# A nanobody against nucleoside 2-deoxyribosyltransferase, one candidate at a time

The site on nucleoside 2-deoxyribosyltransferase posed a problem of mixed chemistry. Hydrophobic side chains lay near charged and polar groups, including the start of the target chain. A binder covering such a surface has to fit the nonpolar parts while replacing the hydrogen bonds that polar groups would otherwise make with water.

Target sequence: MTKIYLSGPMTGYPESNYPAFQKATNELRDAGHIVYSPHEFMPAGKPTVDQLRKAFAAYCKFICEEAEAIVLLPGWENSLGVSAELALAKNCQLEIIFYTGN

Starting nanobody sequence: EVQLLESGGGEVQPGGSLRLSCAASGFTFSEYLMHWYRQAPGKQREWVSTINLRGSTRYAESVKGRFTISRDNAKNTLYLQMSSLRAEDTAVYYCARHDPERIGSYVWGQGTLVTVKP

A model of the two together, with the target as the first chain:
């Protein structure tokens, strides 16, 4: 049982990449892990800049205070949001896990 | 090849103590979360404790205050100090790390048996 932050690209993906986040979340929870995924906490509709900043602050709080590992979805290499989250995860010495899911 | 080899199990009276060890090889031990799980007869394998890369720890409520997980990265060894042992602690104890080939799964040791008898 591991406390996992799920990280991956959203901007520029169909449905904000929610299907990929949901699939990985389900698999990890079925394996008995605790999963925090931003797709479950994103504001509805088209969020304002202020709403996005508040959401990101909550993600950072979980990464720094609770998470034990970060799981990186495919396409993570080109996401600014993932780049910031991964930097926090490395500084907090989280285990880094690459999602290869097929 | 990744290997996890548990040792230190045995028979002990209630209130007694044991120290389990897990010798790790075939990977960079310091880069992984390490876990203890246990499986009592006829039950599912259950989480016992986790230690992170910096030595911060988390415990199942049933063992908190009685068990202490620790690691020695220089010796590639994980430990579980068990004290105030109870009959319900009787189980096969496994060390584990994440399996990079199967998301959400672990690589397991073969286990070491702990028996607490009156």
């Amino acid at each position: 049982m591991t406390k996992i932050y799920l990280s991956g690209p959203m901007t520029g993906y169909p449905e904000s990449n929610y299907p990929a986040f949901q699939k990985a979340t389900n698999e990890l929870r079925d394996a008995g892990h605790i999963v925090y995924s931003p797709h479950e906490f994103m504001p509805a509709g088209k969020p304002t800049v202020d709403q996005l900043r508040k959401a990101f602050a909550a993600y950072c709080k979980f990464i720094c205070e609770e998470a034990e590992a970060i799981v990186l979805l495919p396409g993570w290499e080109n996401s600014l949001g993932v780049s910031a989250e991964l930097a926090l995860a490395k500084n907090c010495q989280l285990e880094i896990i690459f999602y290869t899911g097929n | 090849e990744v290997q996890l080899l548990e040792s230190g199990g045995g028979e002990v009276q209630p209130g007694g103590s044991l120290r389990l060890s897990c010798a790790a090889s075939g990977f960079t031990f310091s880069e992984y979360l390490m876990h203890w799980y246990r499986q009592a007869p006829g039950k599912q394998r259950e989480w016992v404790s986790t230690i992170n890369l910096r030595g911060s720890t988390r415990y199942a409520e049933s063992v908190k205050g009685r068990f202490t997980i620790s690691r020695d990265n220089a010796k590639n060894t994980l430990y579980l100090q068990m004290s105030s042992l109870r009959a319900e602690d009787t189980a096969v104890y496994y060390c584990a790390r994440h399996d990079p080939e199967r998301i959400g799964s672990y690589v397991w040791g073969q286990g070491t048996l702990v028996t607490v008898k009156p």

Numbering runs sequentially along each chain and follows no antibody convention. Every structure and binding outcome here was computed rather than measured.

In the starting model, the binder's first two recognition loops, CDR1 and CDR2, met target Glu68, Gln93 and Glu95. Its third loop, CDR3, reached target Leu28, His33, Val71, Ile97 and Tyr99, while framework residues Tyr37 and Trp47 engaged target Met1. This design served as the first lead, and each candidate was built on and compared with the current lead.

## Candidate 1: Leu33Phe

Predicted binding after Leu33Phe was much weaker. In CDR1, binder Leu33 had rested against target Glu68 and Glu95 and made a backbone hydrogen bond to the latter. The variant could not be placed reliably on the target. Phenylalanine is also hydrophobic, so its larger, rigid ring was the likely difficulty. Leucine stayed.

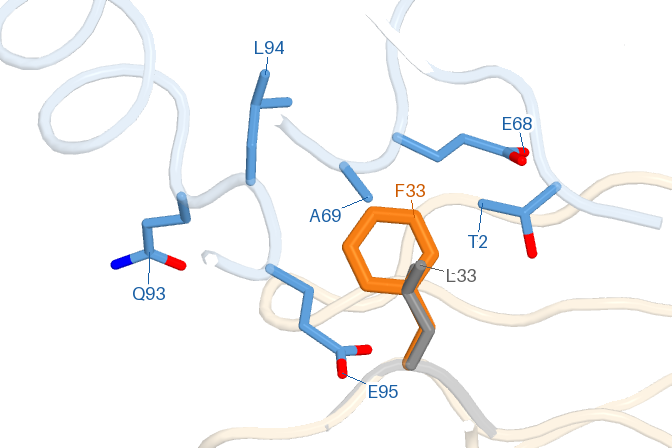
Leu33Phe is laid onto the earlier design's pose near target Glu68, Gln93 and Glu95, with the old side chain gray, the new one orange and target residues blue. Each close-up shows one of several predicted models, with close polar atoms joined by dashes; the discussion ignores those that don't recur across predictions.

## Candidate 2: Arg54Ser + Gly104Tyr

Compared with the current lead, Arg54Ser + Gly104Tyr was predicted to reduce affinity. Binder Arg54 in CDR2 had lain against target Gln93 and hydrogen-bonded to it, while Gly104 in CDR3 had made a backbone hydrogen bond to target His33. No dependable pose emerged, and the loss could not be assigned to either substitution. Neither was kept.

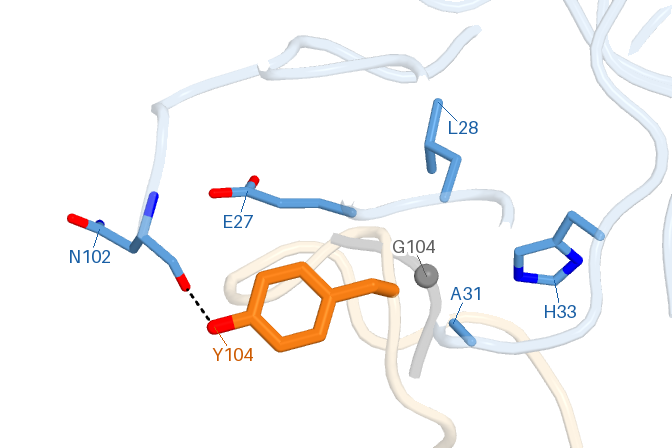
Gly104Tyr is shown with target Glu27, Leu28, Ala31 and His33.

## Candidate 3: Gly104Ser

For Gly104Ser, the predicted outcome was a large loss of affinity. The binder's hydrogen bond to target His33 had used backbone atoms, which serine also has, yet the variant's placement was uncertain. Glycine may have allowed a loop shape or close approach that side chains hindered. Size alone was no explanation, since the preceding candidate carried tyrosine here and suffered less. Glycine was retained.

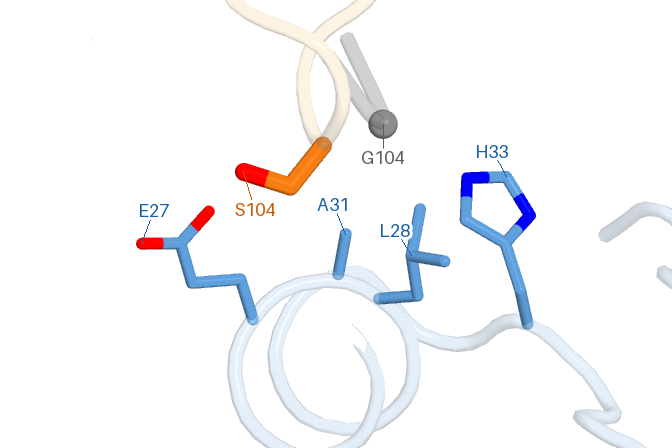
Gly104Ser is shown beside target Glu27, Leu28, Ala31 and His33.

## Candidate 4: Tyr32Val

In the computational screen, Tyr32Val was predicted to strengthen binding. Both the old and new CDR1 side chains leaned on Glu95 in a target strand, so the contacts did not explain the gain. A compact, branched residue may simply have suited the loop better. This candidate became the current lead.

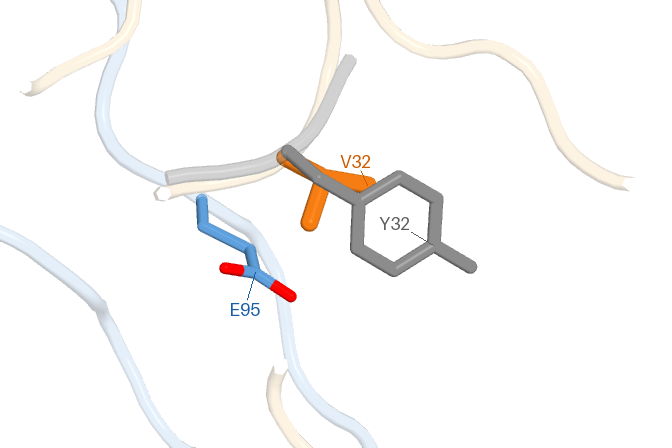
Tyr32Val is shown next to target Glu95.

## Candidate 5: Leu33Phe

Leu33Phe was evaluated again, now beside binder Val32, and it badly hurt predicted binding. Leu33 had still touched target Glu68 and Glu95, with its backbone bond to Glu95 intact, whereas the variant gave no trustworthy pose. Shrinking the neighbouring residue apparently had not made room for a ring. The current lead was unchanged.

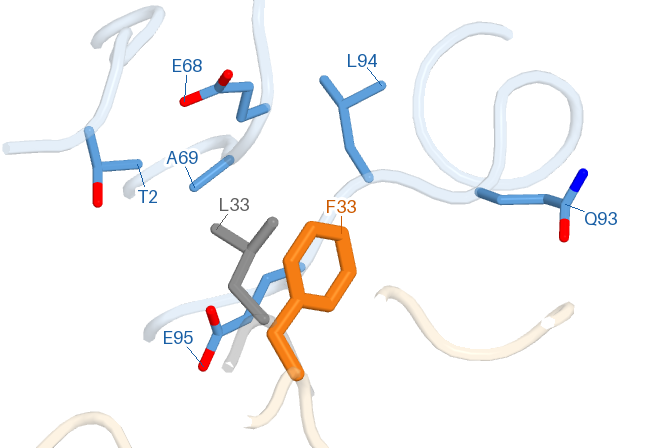
Leu33Phe is shown among target Thr2, Glu68, Gln93 and Glu95.

## Candidate 6: His35Val + Tyr106Arg

Modelled with the target, the His35Val + Tyr106Arg variant seemed a far weaker binder. Binder His35 in CDR1 had only grazed target Met1 and Thr2. Tyr106 in CDR3 had done more, hydrogen-bonding to the target's Met1 backbone and Thr2 while lying against its His33. Losing those interactions was a plausible cause, but the variant had no reliable pose and the two effects could not be separated. Both substitutions were dropped.

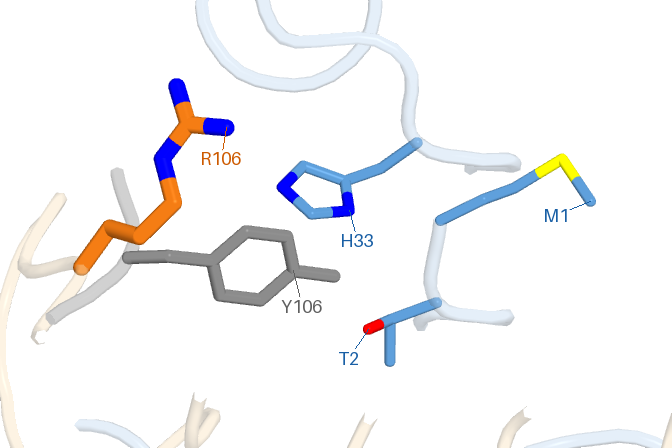
Tyr106Arg is laid onto the earlier design's pose beside target Met1, Thr2 and His33.

## Candidate 7: Tyr106Leu

Binding after Tyr106Leu was computed to be weaker. The binder's tyrosine had linked target Met1, Thr2 and His33, but leucine made no consistent contact with the target. This suggested that the position benefited from a ring carrying a hydroxyl, which neither leucine nor arginine supplied. Tyrosine remained.

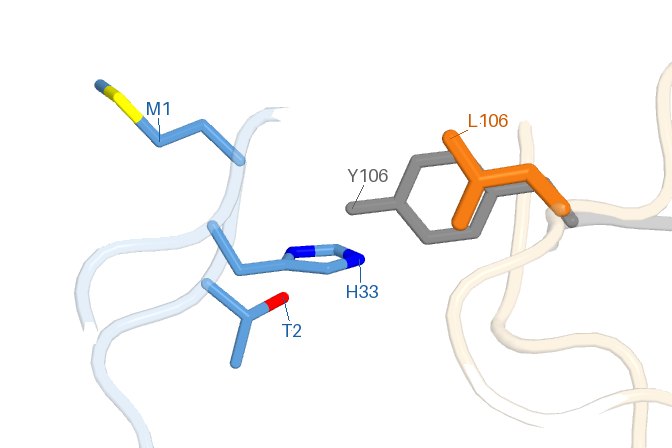
Tyr106Leu is shown with target Met1, Thr2 and His33.

## Candidate 8: Glu31His

Relative to the current lead, Glu31His was predicted to roughly preserve affinity. This binder position in CDR1 only brushed target Glu95, before and after. Removing a negative charge near another can help, but these side chains probably interacted too little for it to matter. The substitution was not adopted from this candidate.

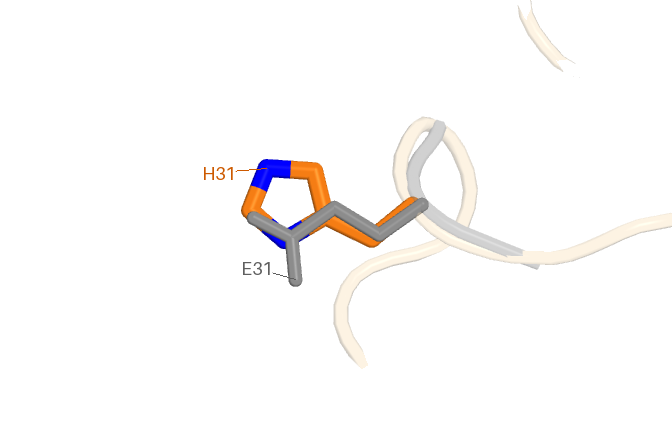
Glu31His is shown with no target residue near enough to be drawn.

## Candidate 9: His35Tyr

The prediction for His35Tyr was essentially no change in affinity. Where the binder's histidine had scarcely reached the target, tyrosine pressed against target Met1 and His33 and hydrogen-bonded to Thr2. Binder Asn52 also gained contact and a hydrogen bond with target Glu68.

However, binder Tyr37 lost its hydrogen bond to the target's Met1 backbone, and binder Arg58 shifted its packing from target Lys3 to Met1. The gains and losses may have cancelled, which illustrates why a substitution has to be judged across the whole interface. His35 stayed.

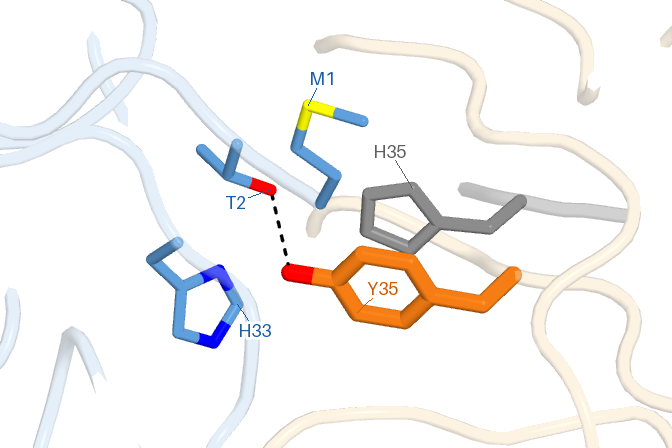
His35Tyr is shown alongside target Met1, Thr2 and His33.

## Candidate 10: Leu53Asn

The screen predicted that Leu53Asn would greatly weaken binding. In the current lead, binder Leu53 in CDR2 lay across target Gln93 and Glu95, but the variant could not be positioned with confidence. Glutamine and glutamate have nonpolar stems beneath their polar tips, and leucine probably covered these better than the polar asparagine could. Leucine was kept.

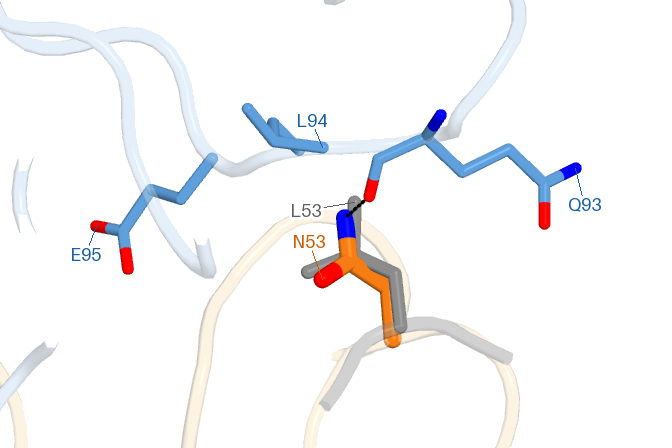
Leu53Asn is shown near target Gln93, Leu94 and Glu95.

## Candidate 11: Arg58Glu + Ile103Trp

When evaluated, Arg58Glu + Ile103Trp severely hurt modelled binding. Binder Arg58 in CDR2 had formed a salt bridge with target Glu68 and a hydrogen bond to the Met1 backbone, despite touching the target's positively charged Lys3. Binder Ile103 in CDR3 had nestled against target Leu28, Val71 and Tyr99.

No convincing pose was found for the variant. Reversing the charge could have repelled target Glu68, and tryptophan could have been too bulky, but neither effect was isolated. The current lead stood.

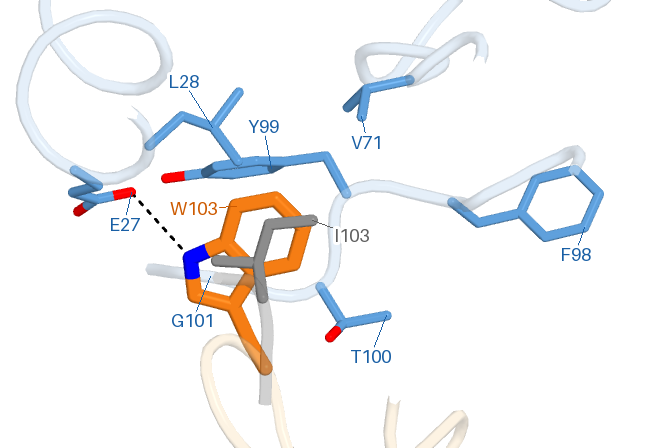
Ile103Trp is shown with target Leu28, Val71 and Tyr99.

## Candidate 12: Glu31His + Ile103Phe

In the modelled complex, the Glu31His + Ile103Phe variant appeared to be a stronger binder. Binder residue 31 still only skimmed target Glu95. Phe103 kept isoleucine's contacts with target Leu28, Val71 and Tyr99 and also reached Ile97.

Because Glu31His alone had made little difference on the same lead, the gain most likely came from phenylalanine, whose ring seemed to cover the hydrophobic patch more fully. Both substitutions joined Val32 in the current lead.

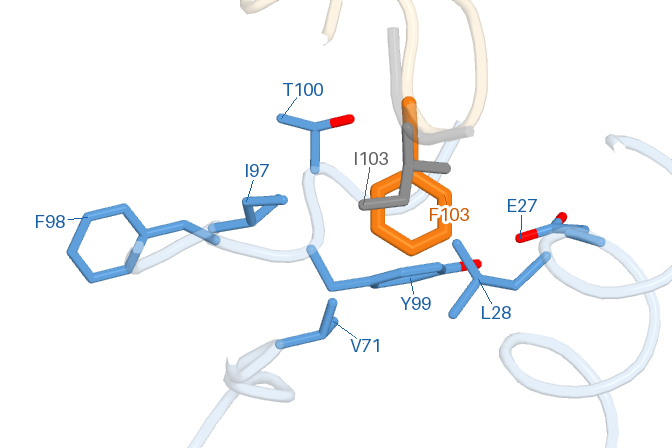
Ile103Phe is shown among target Leu28, Val71, Ile97 and Tyr99.

## Candidate 13: His98Met

Expected binding after His98Met was about the same. Binder His98 in CDR3 had rested on target Ile97, and methionine kept that contact while extending to target His33. Either side chain apparently covered the isoleucine adequately, and the added contact brought no clear benefit. Histidine was retained.

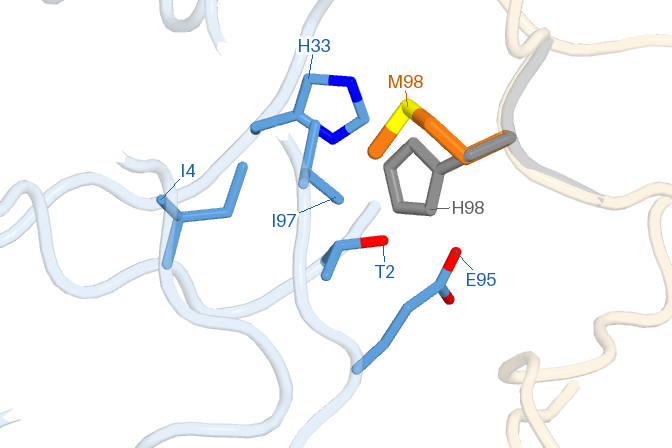
His98Met is shown near target His33, Glu95 and Ile97.

## Candidate 14: Leu53Ser + Gly104Gln

Against the current lead, Leu53Ser + Gly104Gln was predicted to reduce affinity sharply. Binder Leu53 had covered target Gln93 and Glu95, and the Gly104 backbone had bonded to target His33. The variant had no dependable pose. Both positions had already responded poorly to single substitutions, so lost nonpolar surface, a disturbed CDR3 or both could have been responsible. Neither change was carried forward.

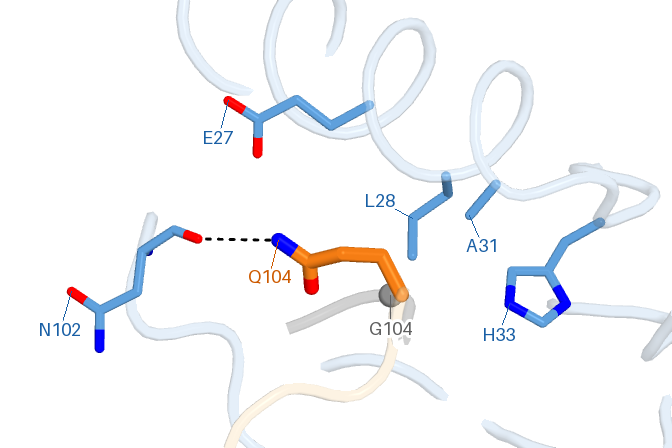
Gly104Gln is shown beside target Glu27, Leu28, Ala31 and His33.

## Candidate 15: Leu33His

For Leu33His, the computed outcome was a large loss of affinity. Binder Leu33 had sat against target Glu68 and Glu95, and the histidine variant could not be placed securely. Histidine might seem a reasonable partner for acidic residues, but it is mostly uncharged at neutral pH. Like phenylalanine, it brought a rigid ring that may not have fitted. The substitution was set aside.

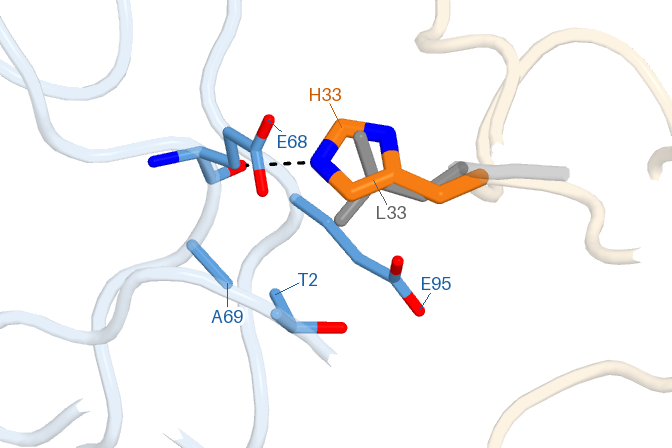
Leu33His is shown with target Thr2, Glu68, Ala69 and Glu95.

## Candidate 16: Leu33Val

In the screen, Leu33Val was predicted to strengthen binding. The binder's shorter side chain no longer lay against target Glu95, but the backbone hydrogen bond to that residue and the contact with target Glu68 survived. Binder His35 now touched and hydrogen-bonded to target Thr2, and binder Thr50 bonded to the target's Met1 backbone.

Meanwhile, hydrogen bonds from binder Arg54 to target Gln93 and from binder Gly104 to target His33 disappeared. The smaller residue may have let the nanobody settle more favorably against the start of the target chain. Valine was carried forward.

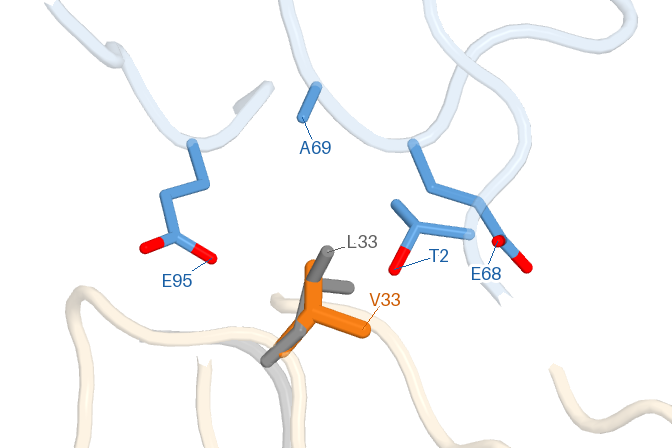
Leu33Val is shown beside target Thr2, Glu68, Ala69 and Glu95.

## Glu31His + Tyr32Val + Leu33Val + Ile103Phe

The best design in the series combined these four substitutions. Its predicted binding ranked far above that of the starting nanobody, although its modelled interface was only moderately confident.

Final nanobody sequence: EVQLLESGGGEVQPGGSLRLSCAASGFTFSHVVMHWYRQAPGKQREWVSTINLRGSTRYAESVKGRFTISRDNAKNTLYLQMSSLRAEDTAVYYCARHDPERFGSYVWGQGTLVTVKP

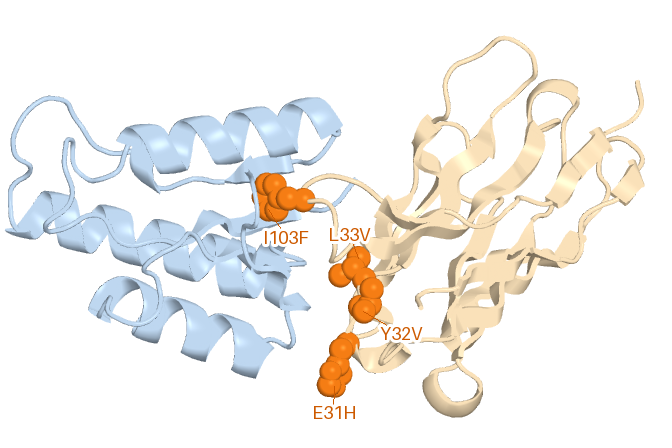
The whole final complex is shown with the target pale blue, the binder pale orange and the side chains that differ from the start as orange spheres.

## What this target wants from a binder

The predictions favored hydrophobic side chains sized to their surroundings. Phenylalanine at binder position 103 covered target Leu28, Val71, Ile97 and Tyr99, and leucine at 53 lay across target Gln93 and Glu95. Near target Glu68 and Glu95, compact valines were preferred at binder positions 32 and 33.

The favored design also supplied polar partners for the start of the target chain. Binder Tyr37, Thr50, Arg58 and Tyr106 hydrogen-bonded to the target's Met1 backbone, with binder Trp47 resting against that residue and His35 engaging target Thr2. Arg58 also paired with target Glu68, though its contribution was never tested alone. Binder positions 31, 35 and 98 each tolerated a replacement without clear gain.

The predictions argued against rings at binder position 33, small polar residues at 53, and replacing Tyr106 or Gly104. Glycine's value may have lain in its shape, since the best design kept the residue without its hydrogen bond. Glutamate at 58 and tryptophan at 103 were disfavored as a pair. Overall, the models favored a compact CDR1, fuller coverage of the hydrophobic patch and well-placed hydrogen bonds to the target's first residues.